Side-chain replacements in an antibody Fv modelled against a carboxymuconolactone decarboxylase family protein

The target was a carboxymuconolactone decarboxylase family protein from Pseudomonadota, or possibly one domain of it: MKEELAEGARVYAELRGKARATQMQELAHGIGAEAVIAGLSLEFIFGKVWSRDGLDRKHRSLVTIAVLVALRQTSELQNHFRIGLTNGLTQAEIEEAIVQTAPYAGFPAAWTAAQAFVNLTQDRSNTSDKDAGD

The starting antibody Fv was: VH: QVQLVQSGAEVKKPGASVKVSCKASGYTFTYAYMHWVRQAPGQGLEWVGWINLYDGNTFYAQKFRGRVTMTRDTSISTAYMELSRLRSDDTAVYYCARGIGKSFDEDNFYWGRGTLVTVSS VL: QAVLTQPPSVSGAPGQRVTISCTGSSSYVLEEDDVHWYQQLPGTAPKLLIYGDDDRASGVPDRFSGSKSGTSASLAITGLQAEDEADYYCQSYEIIGQALVFGGGTQLTVL

Backbone model:
């Protein structure tokens, strides 16, 4: 369990950065339901699923994003937009993935996801010294 | 041990093009990003762009868009950076640097020794 | 695009502790994006010292350490030695903009 927690945190750091992984580890060492969920998330989601060989992380991100669009999990979707960019998706590819979900997840879910992606990229472009890349 | 072997120094005239190569040895080429970074004499490091070695997607720093093209040939584990319409202020050492994804992991990040490109009349 | 600001130079006597700061133009970017540190000796390619904010690369002595808090990252060198005289760069990968960003570099002089 402790070894699995540490492995999960290492994988999460690769996906979302060292600061976020440290914060999740600190939560997991606390008490109550939040600590249990943080610990299980590190151990199972990241330590056992994201660490598997059979599909590369870019494609895992596409699957995850599509499911979160359909489930309308907007907060977690914004996390996985960042993870997708880390795993090699371009902004254009994420936009096309959202578009692809519309016929199957429904247009309102796809619209919500598209707006969430604009909000993420607009927050970046509104900070001091930003230039749009492409 | 992984090594990045870059092509030799080049001298070019203004208006010409240069194509620098970076050959990877030691392990699998295609599951990594290749970054290109340059350093003018006496100056700091300047990022030029990256290529995703798996799918060939590229992303260039705004300063170089329209003048730079990055490619790779997976059959010979080699990445290329071509810079056109050279100016004297393009004189620099050009480095390739390999990483897996965008994260830097000590086991998966390596720099080439650099290629000096001199642009002079 | 984010900018990483470093002091142009720092100095210290042998055996002393020095720190080199790296401050991001956007607090959100540095909080979300890992910072790495490089040492560059004259005439050589940069060498990785610290990755993932605070992890030392193989073969780097433990007198080199990295930290990050909010918008600022820091490289600390204790027990300063003459061979530490070099240029030091911080570097981040701006995840949303998908761009590598380098600090301007800091020249360390050992007095």
């Amino acid at each position: 369990m402790k070894e699995e927690l540490a492995e999960g945190a290492r994988v999460y750091a690769e996906l979302r950065g060292k600061a976020r992984a440290t914060q999740m580890q600190e939560l997991a060492h606390g008490i109550g339901a939040e600590a249990v969920i943080a610990g299980l998330s590190l151990e199972f989601i990241f330590g056992k699923v994201w660490s598997r060989d059979g599909l590369d992380r870019k494609h895992r991100s596409l699957v995850t994003i599509a499911v979160l669009v359909a489930l309308r999990q907007t907060s977690e979707l914004q996390n996985h937009f960042r993870i997708g960019l880390t795993n090699g998706l371009t902004q254009a590819e994420i936009e096309e993935a959202i578009v692809q979900t519309a016929p199957y997840a429904g247009f309102p879910a796809a619209w919500t996801a598209a707006q969430a992606f604009v909000n993420l990229t607009q927050d970046r472009s509104n900070t001091s010294d930003k230039d749009a890349g492409d | 041990q992984v090594q990045l072997v870059q092509s030799g120094a080049e001298v070019k005239k203004p208006g010409a093009s240069v194509k620098v190569s970076c050959k990877a040895s030691g392990y699998t080429f295609t599951y990594a990003y290749m970054h290109w970074v340059r350093q003018a004499p006496g100056q700091g490091l300047e990022w030029v762009g990256w290529i995703n070695l798996y799918d060939g997607n590229t992303f260039y720093a705004q300063k170089f868009r329209g003048r730079v093209t990055m490619t790779r040939d997976t059959s010979i584990s080699t990445a290329y950076m071509e810079l056109s319409r050279l100016r004297s202020d393009d004189t620099a050492v050009y480095y390739c640097a390999r990483g897996i994804g965008k994260s830097f992991d000590e086991d998966n990040f390596y720099w080439g020794r650099g290629t000096l490109v001199t642009v002079s009349s | 695009q984010a900018v990483l600001t470093q002091p142009p130079s720092v100095s210290g006597a042998p055996g002393q502790r020095v720190t080199i700061s790296c401050t991001g133009s956007s607090s959100y970017v540095l909080e979300e994006d890992d910072v790495h540190w490089y040492q560059q000796l004259p005439g050589t390619a940069p060498k990785l010292l610290i990755y993932g904010d605070d992890d030392r690369a193989s073969g780097v002595p433990d007198r080199f350490s990295g930290s990050k808090s909010g918008t600022s990252a820091s490289l600390a060198i204790t027990g300063l030695q003459a061979e530490d005289e070099a240029d030091y760069y911080c570097q981040s990968y701006e995840i949303i903009g998908q761009a590598l960003v380098f600090g301007g570099g800091t020249q360390l002089t050992v007095l």

The site comprised a charged stretch from Ala13 to Arg20, a patch from Asp56 to Lys58, a helix and loop region between Arg82 and Glu93, and a helical face bearing Leu120, Arg124 and Thr127. Binder residues are prefixed H: (heavy) or L: (light), target residues are unprefixed, and numbering is sequential along each chain. All structures and outcomes were computed, and none was measured. Each variant was made from, and compared with, the best design so far, termed the working design.

The first replacement, H:K102A, removed a CDR-H3 lysine that lay against Thr86 and hydrogen-bonded to the backbone of Leu85 and Thr86. Predicted affinity was far higher, and this became the working design. In a shifted pose, the alanine touched Arg16 and formed a main-chain hydrogen bond with Glu14, while H:Tyr31 reached Asp56 and Arg57. The shorter side chain probably let the loop settle against the target backbone.

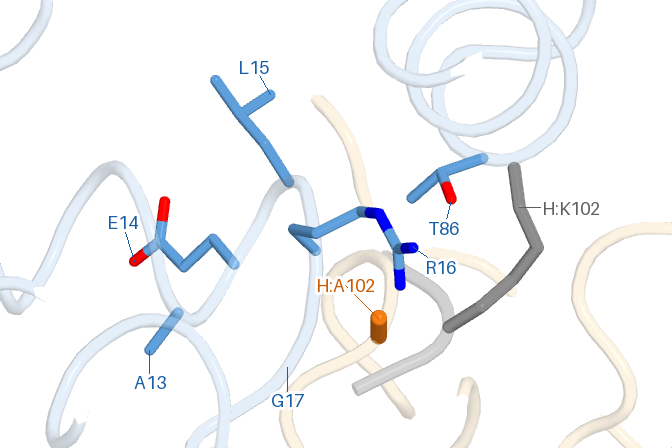
H:K102A near Glu14, Arg16 and Thr86, with the old side chain (gray) overlaid on the new pose, the new side chain orange and target residues blue. Each close-up shows one of several predicted models, with close polar atoms joined by dashes; the text goes by what most predictions agree on, which may be fewer bonds.

L:D53N neutralized a CDR-L2 aspartate that grazed Ala19. The ranking hardly moved, and the working design stood. Asparagine was equally peripheral, and a salt bridge gained at Lys18 may have offset one lost at Arg82.

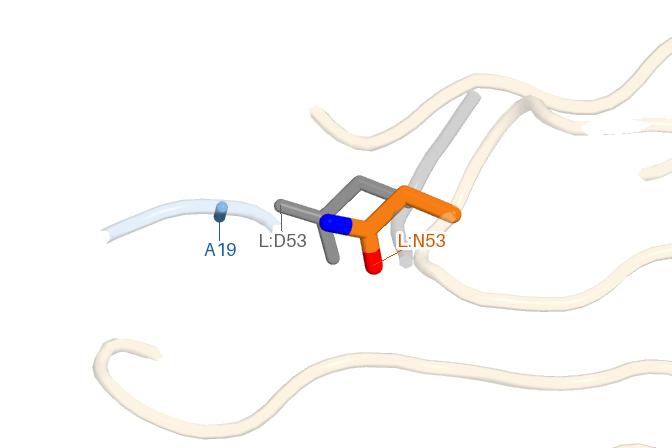
L:D53N beside Ala19.

H:A102G stripped the methyl group from the alanine contacting Glu14 and Arg16. The predicted loss was large. The pose moved and glycine held no stable contact, suggesting that this position needed a small side chain for packing or to restrain the loop.

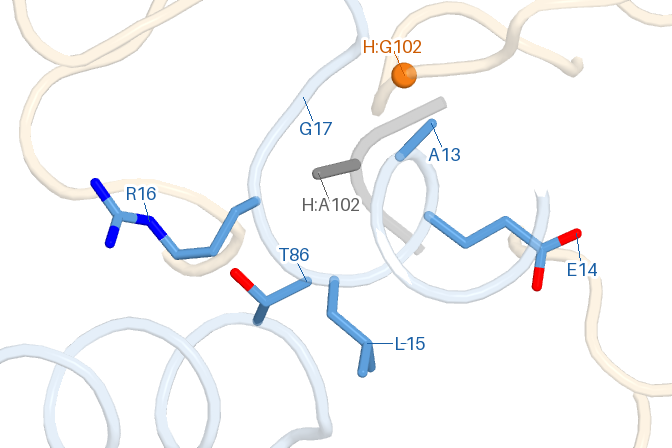
H:A102G with Glu14, Arg16 and Thr86.

H:Y33F + H:N57D altered a CDR-H1 tyrosine hydrogen-bonded to the backbone of Thr86 and Gly88, and a CDR-H2 asparagine that brushed Lys58. The variant ranked better, and both replacements were carried forward. Phenylalanine rested on Gly88, while aspartate formed a salt bridge with Lys58 despite the nearby negative charge of Glu93. The added charge pair was a plausible cause, although neither replacement was tested alone.

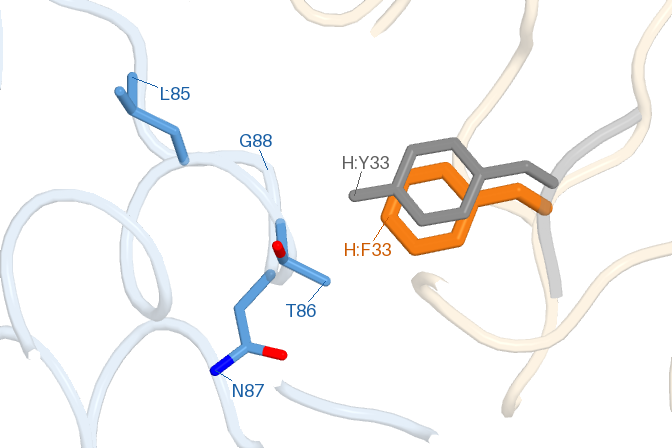
H:Y33F beside target residues Leu85 to Gly88.

In H:A102G + H:N108T + L:Y51H, the alanine at Glu14 and Arg16 was replaced along with a CDR-H3 asparagine marginally touching Glu14 and a framework tyrosine marginally touching Lys18. This combination ranked far worse and could not be placed reliably on the target. The glycine, already damaging alone, may have been sufficient cause.

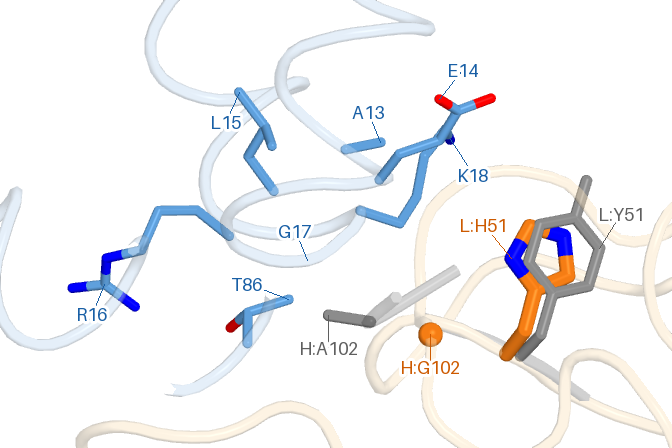
H:A102G and L:Y51H overlaid on the earlier pose, near Glu14, Arg16 and Lys18.

H:D57T + H:S103H + L:I95L exchanged the aspartate paired with Lys58, a CDR-H3 serine against Glu14, and a CDR-L3 isoleucine against Arg16 and Arg82. The predicted effect was strongly negative. In an altered pose, threonine scarcely reached Lys58, histidine met Arg16 and Gly17, and leucine met Arg82 and Leu85. Loss of the salt bridge and of the bond from H:Ala102 to Glu14 could both have contributed.

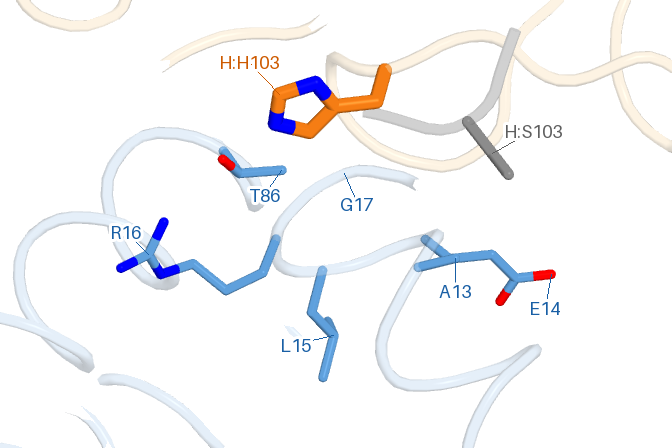
H:S103H with Glu14, Arg16 and Gly17.

H:G101L + L:E94D enlarged a CDR-H3 glycine lightly touching Glu14 and Thr86, and shortened a CDR-L3 glutamate salt-bridged to Arg124. Predicted affinity was much lower. Neither new residue kept a steady contact, and H:Ala102 lost its bond to Glu14. Aspartate may have been too short for Arg124, or leucine may have distorted the heavy-chain loop.

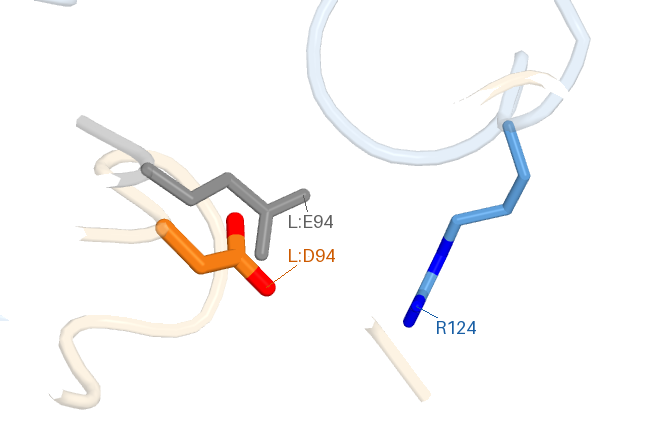
L:E94D and Arg124.

H:Y54R + H:D55Y + L:G97W replaced a CDR-H2 tyrosine resting on Asp56, the adjacent aspartate, which paired with Lys58 but lay near Asp56, and a CDR-L3 glycine skirting Arg124. A predicted loss followed. The binder moved, leaving arginine without a stable partner, tyrosine on Glu93, and tryptophan on Gln91 and Ser125. Lys58 lost its salt bridges to both H:Asp55 and H:Asp57, which the new packing apparently could not offset.

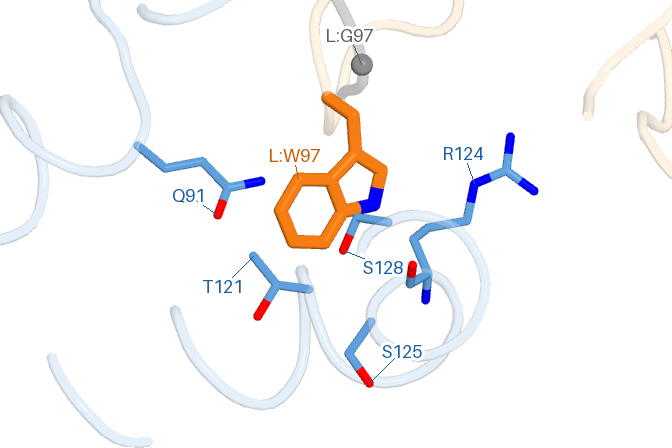
L:G97W with Gln91, Arg124 and Ser125.

Within CDR-L1, L:S26F + L:D34S changed a serine grazing Thr127 and an aspartate that sat on Gly17 and hydrogen-bonded to the backbone of Lys18 and Ala19. The pair ranked far worse. The pose shifted, with phenylalanine only brushing Ser125 and the new serine disengaged. The missing backbone bonds were a likely, though not isolated, cause.

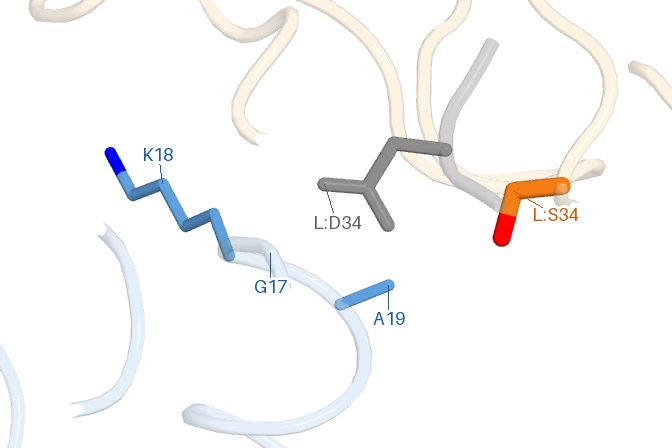
L:D34S beside Gly17, Lys18 and Ala19.

H:G101N + L:E94W + L:G97L revisited the glycine near Glu14 and Thr86, the glutamate paired with Arg124, and the glycine at that arginine's edge. The result was a large predicted loss. Asparagine bonded to the Glu14 backbone and touched Thr86, but in the displaced pose H:Ala102 lost its own bond, tryptophan hardly met Arg124, and leucine found no lasting contact. As before, crowding of CDR-H3 could not be separated from loss of the salt bridge.

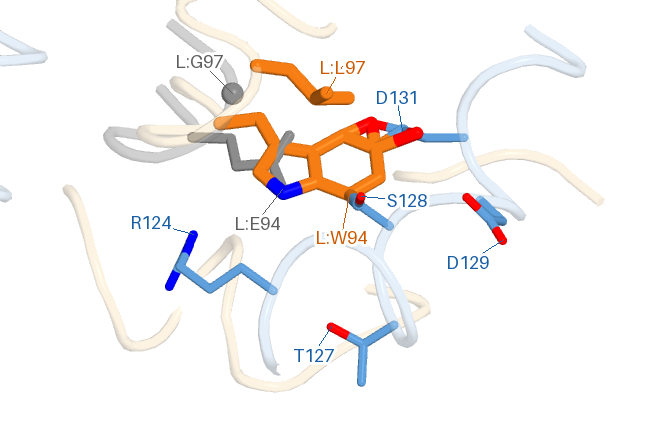
L:E94W and L:G97L with Arg124, Thr127 and Ser128.

H:S103A + L:E32D affected the serine on Glu14 and a CDR-L1 glutamate that formed salt bridges with Arg16, Arg20 and Arg82. Predicted affinity was far lower, and no dependable pose emerged. The shorter acid may have reached the arginines poorly, though removal of the serine hydroxyl could also have mattered.

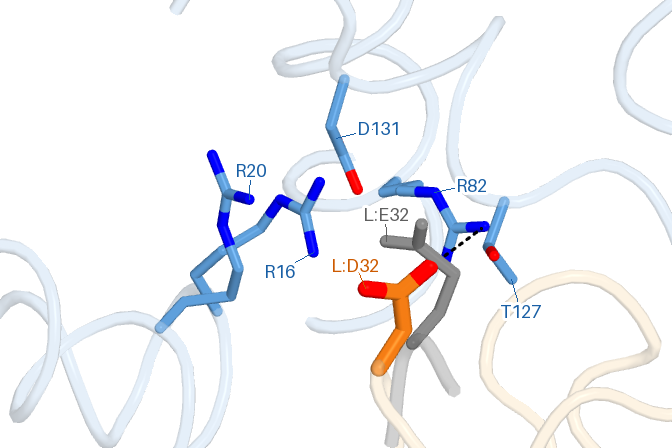
L:E32D with Arg16, Arg20 and Arg82.

L:D53N, at the fringe of Ala19, was then repeated in the current working design. Its predicted effect was neutral, and it was not retained. Asparagine still only grazed Ala19, and added light-chain contacts with Lys18 perhaps balanced the separation of L:Glu32 from Arg82.

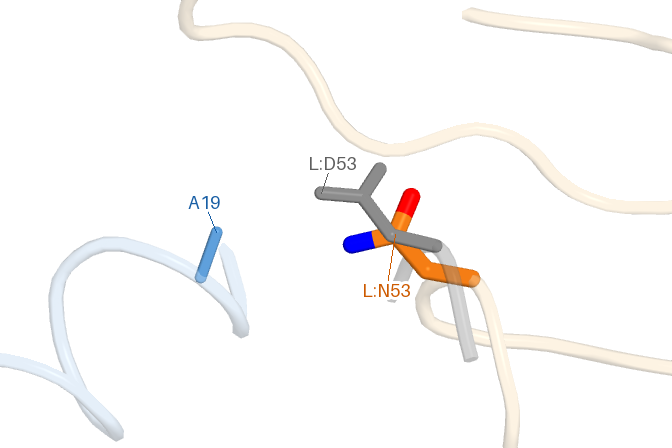
L:D53N and the neighboring Ala19.

L:E32R reversed the charge of the glutamate facing Arg16, Arg20 and Arg82. It ranked far worse. The salt bridges disappeared, the pose changed, and the new arginine lay close to Arg82, consistent with repulsion from a basic patch that favored an acid.

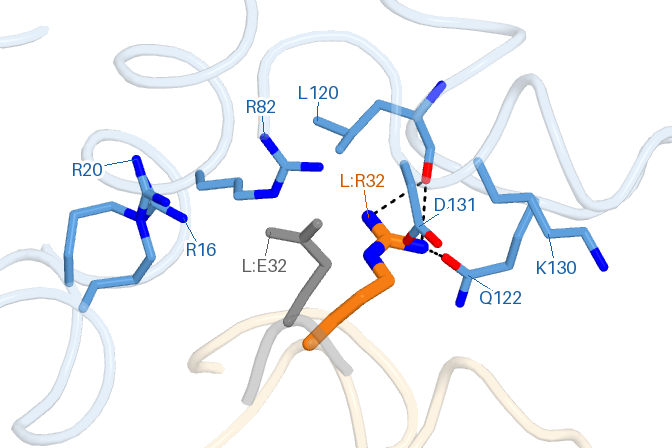
L:E32R with Arg16, Arg20 and Arg82.

H:A32G + H:Y54T + L:D53N replaced a CDR-H1 alanine with no regular target contact, the tyrosine on Asp56, and the aspartate near Ala19. This gave a predicted gain and became the working design. Threonine still touched Asp56, glycine made no steady contact, and asparagine remained marginal. Elsewhere, H:Tyr31 gained hydrogen bonds to Glu14 and Arg57, although L:Glu32 lost Arg82. Since L:D53N alone had been neutral, the heavy-chain pair may have helped by repositioning H:Tyr31, but individual contributions were unresolved.

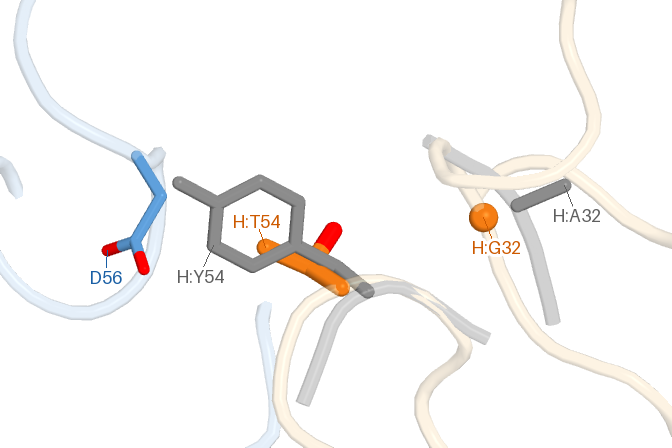
H:Y54T and H:A32G, shown with Asp56.

L:Q98I removed a CDR-L3 glutamine that lay on Leu85 and hydrogen-bonded to the backbone of Leu85 and Leu89. The predicted effect was sharply negative, and the pose became uncertain. An isoleucine side chain cannot form those bonds, which had probably anchored the loop.

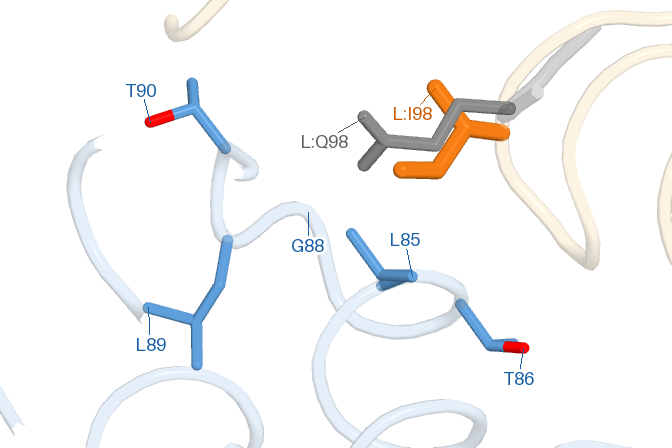
L:Q98I overlaid on the earlier pose, beside Leu85 and Leu89.

H:F33H substituted the phenylalanine resting on Asn87 and Gly88. The variant ranked much worse. Histidine made no persistent contact, and H:Tyr31 lost its bonds to Glu14 and Arg57. The smaller, more polar ring presumably failed to seat against a target loop that both tyrosine and phenylalanine had reached.

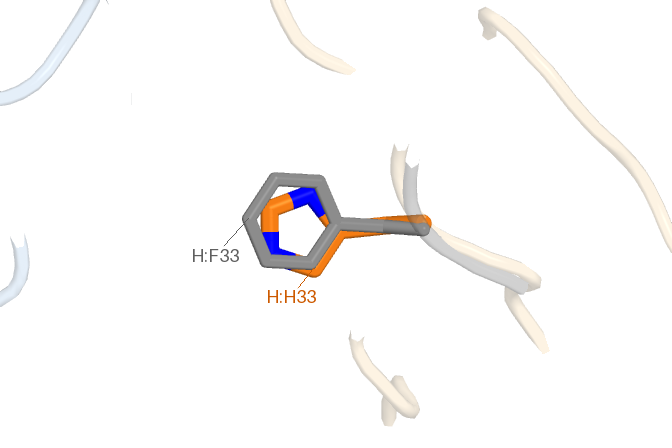
H:F33H with the old binder overlaid on the new pose and no target residue close enough to draw.

The best design overall carried H:A32G + H:Y33F + H:Y54T + H:N57D + H:K102A + L:D53N, ranked far better than the start, and had a confidently predicted interface: VH: QVQLVQSGAEVKKPGASVKVSCKASGYTFTYGFMHWVRQAPGQGLEWVGWINLTDGDTFYAQKFRGRVTMTRDTSISTAYMELSRLRSDDTAVYYCARGIGASFDEDNFYWGRGTLVTVSS VL: QAVLTQPPSVSGAPGQRVTISCTGSSSYVLEEDDVHWYQQLPGTAPKLLIYGNDDRASGVPDRFSGSKSGTSASLAITGLQAEDEADYYCQSYEIIGQALVFGGGTQLTVL

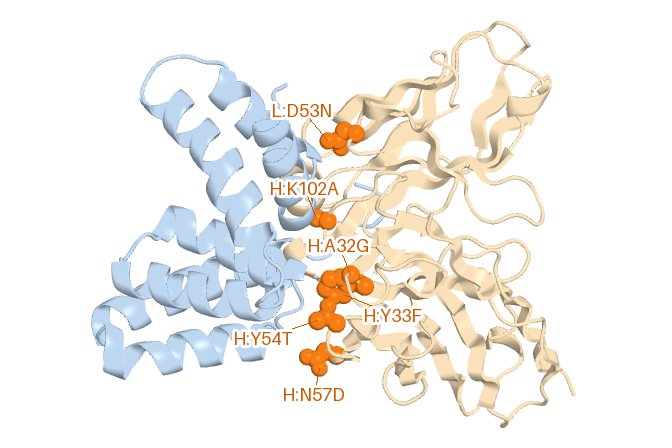
The final complex, with the target pale blue, the binder pale orange and side chains that differ from the start as orange spheres.

Taken together, the predictions favored acidic side chains facing the target's basic residues: L:Glu32 at Arg16, L:Glu94 at Arg124, and H:Asp55 and H:Asp57 at Lys58. L:Asp54 and L:Asp55 paired with Lys18 but were never varied. The predictions also favored hydrogen bonds to the target backbone from L:Gln98, L:Asp34 and the main chain of H:Ala102, where alanine outranked both lysine and glycine. Packing came from the aromatic H:Phe33 on Asn87 and Gly88, and from the aliphatic L:Ile95 and L:Ile96 around Arg82, while H:Tyr31 linked Glu14 and Arg57.

The clearest things to avoid, each seen in a single replacement, were a positive charge in place of L:Glu32, isoleucine for L:Gln98, histidine for H:Phe33 and glycine for H:Ala102. Shortening the two glutamates, removing the aspartates at Lys58, or replacing L:Asp34, H:Gly101 or H:Ser103 also accompanied lower predicted affinity, although only in combination with other replacements.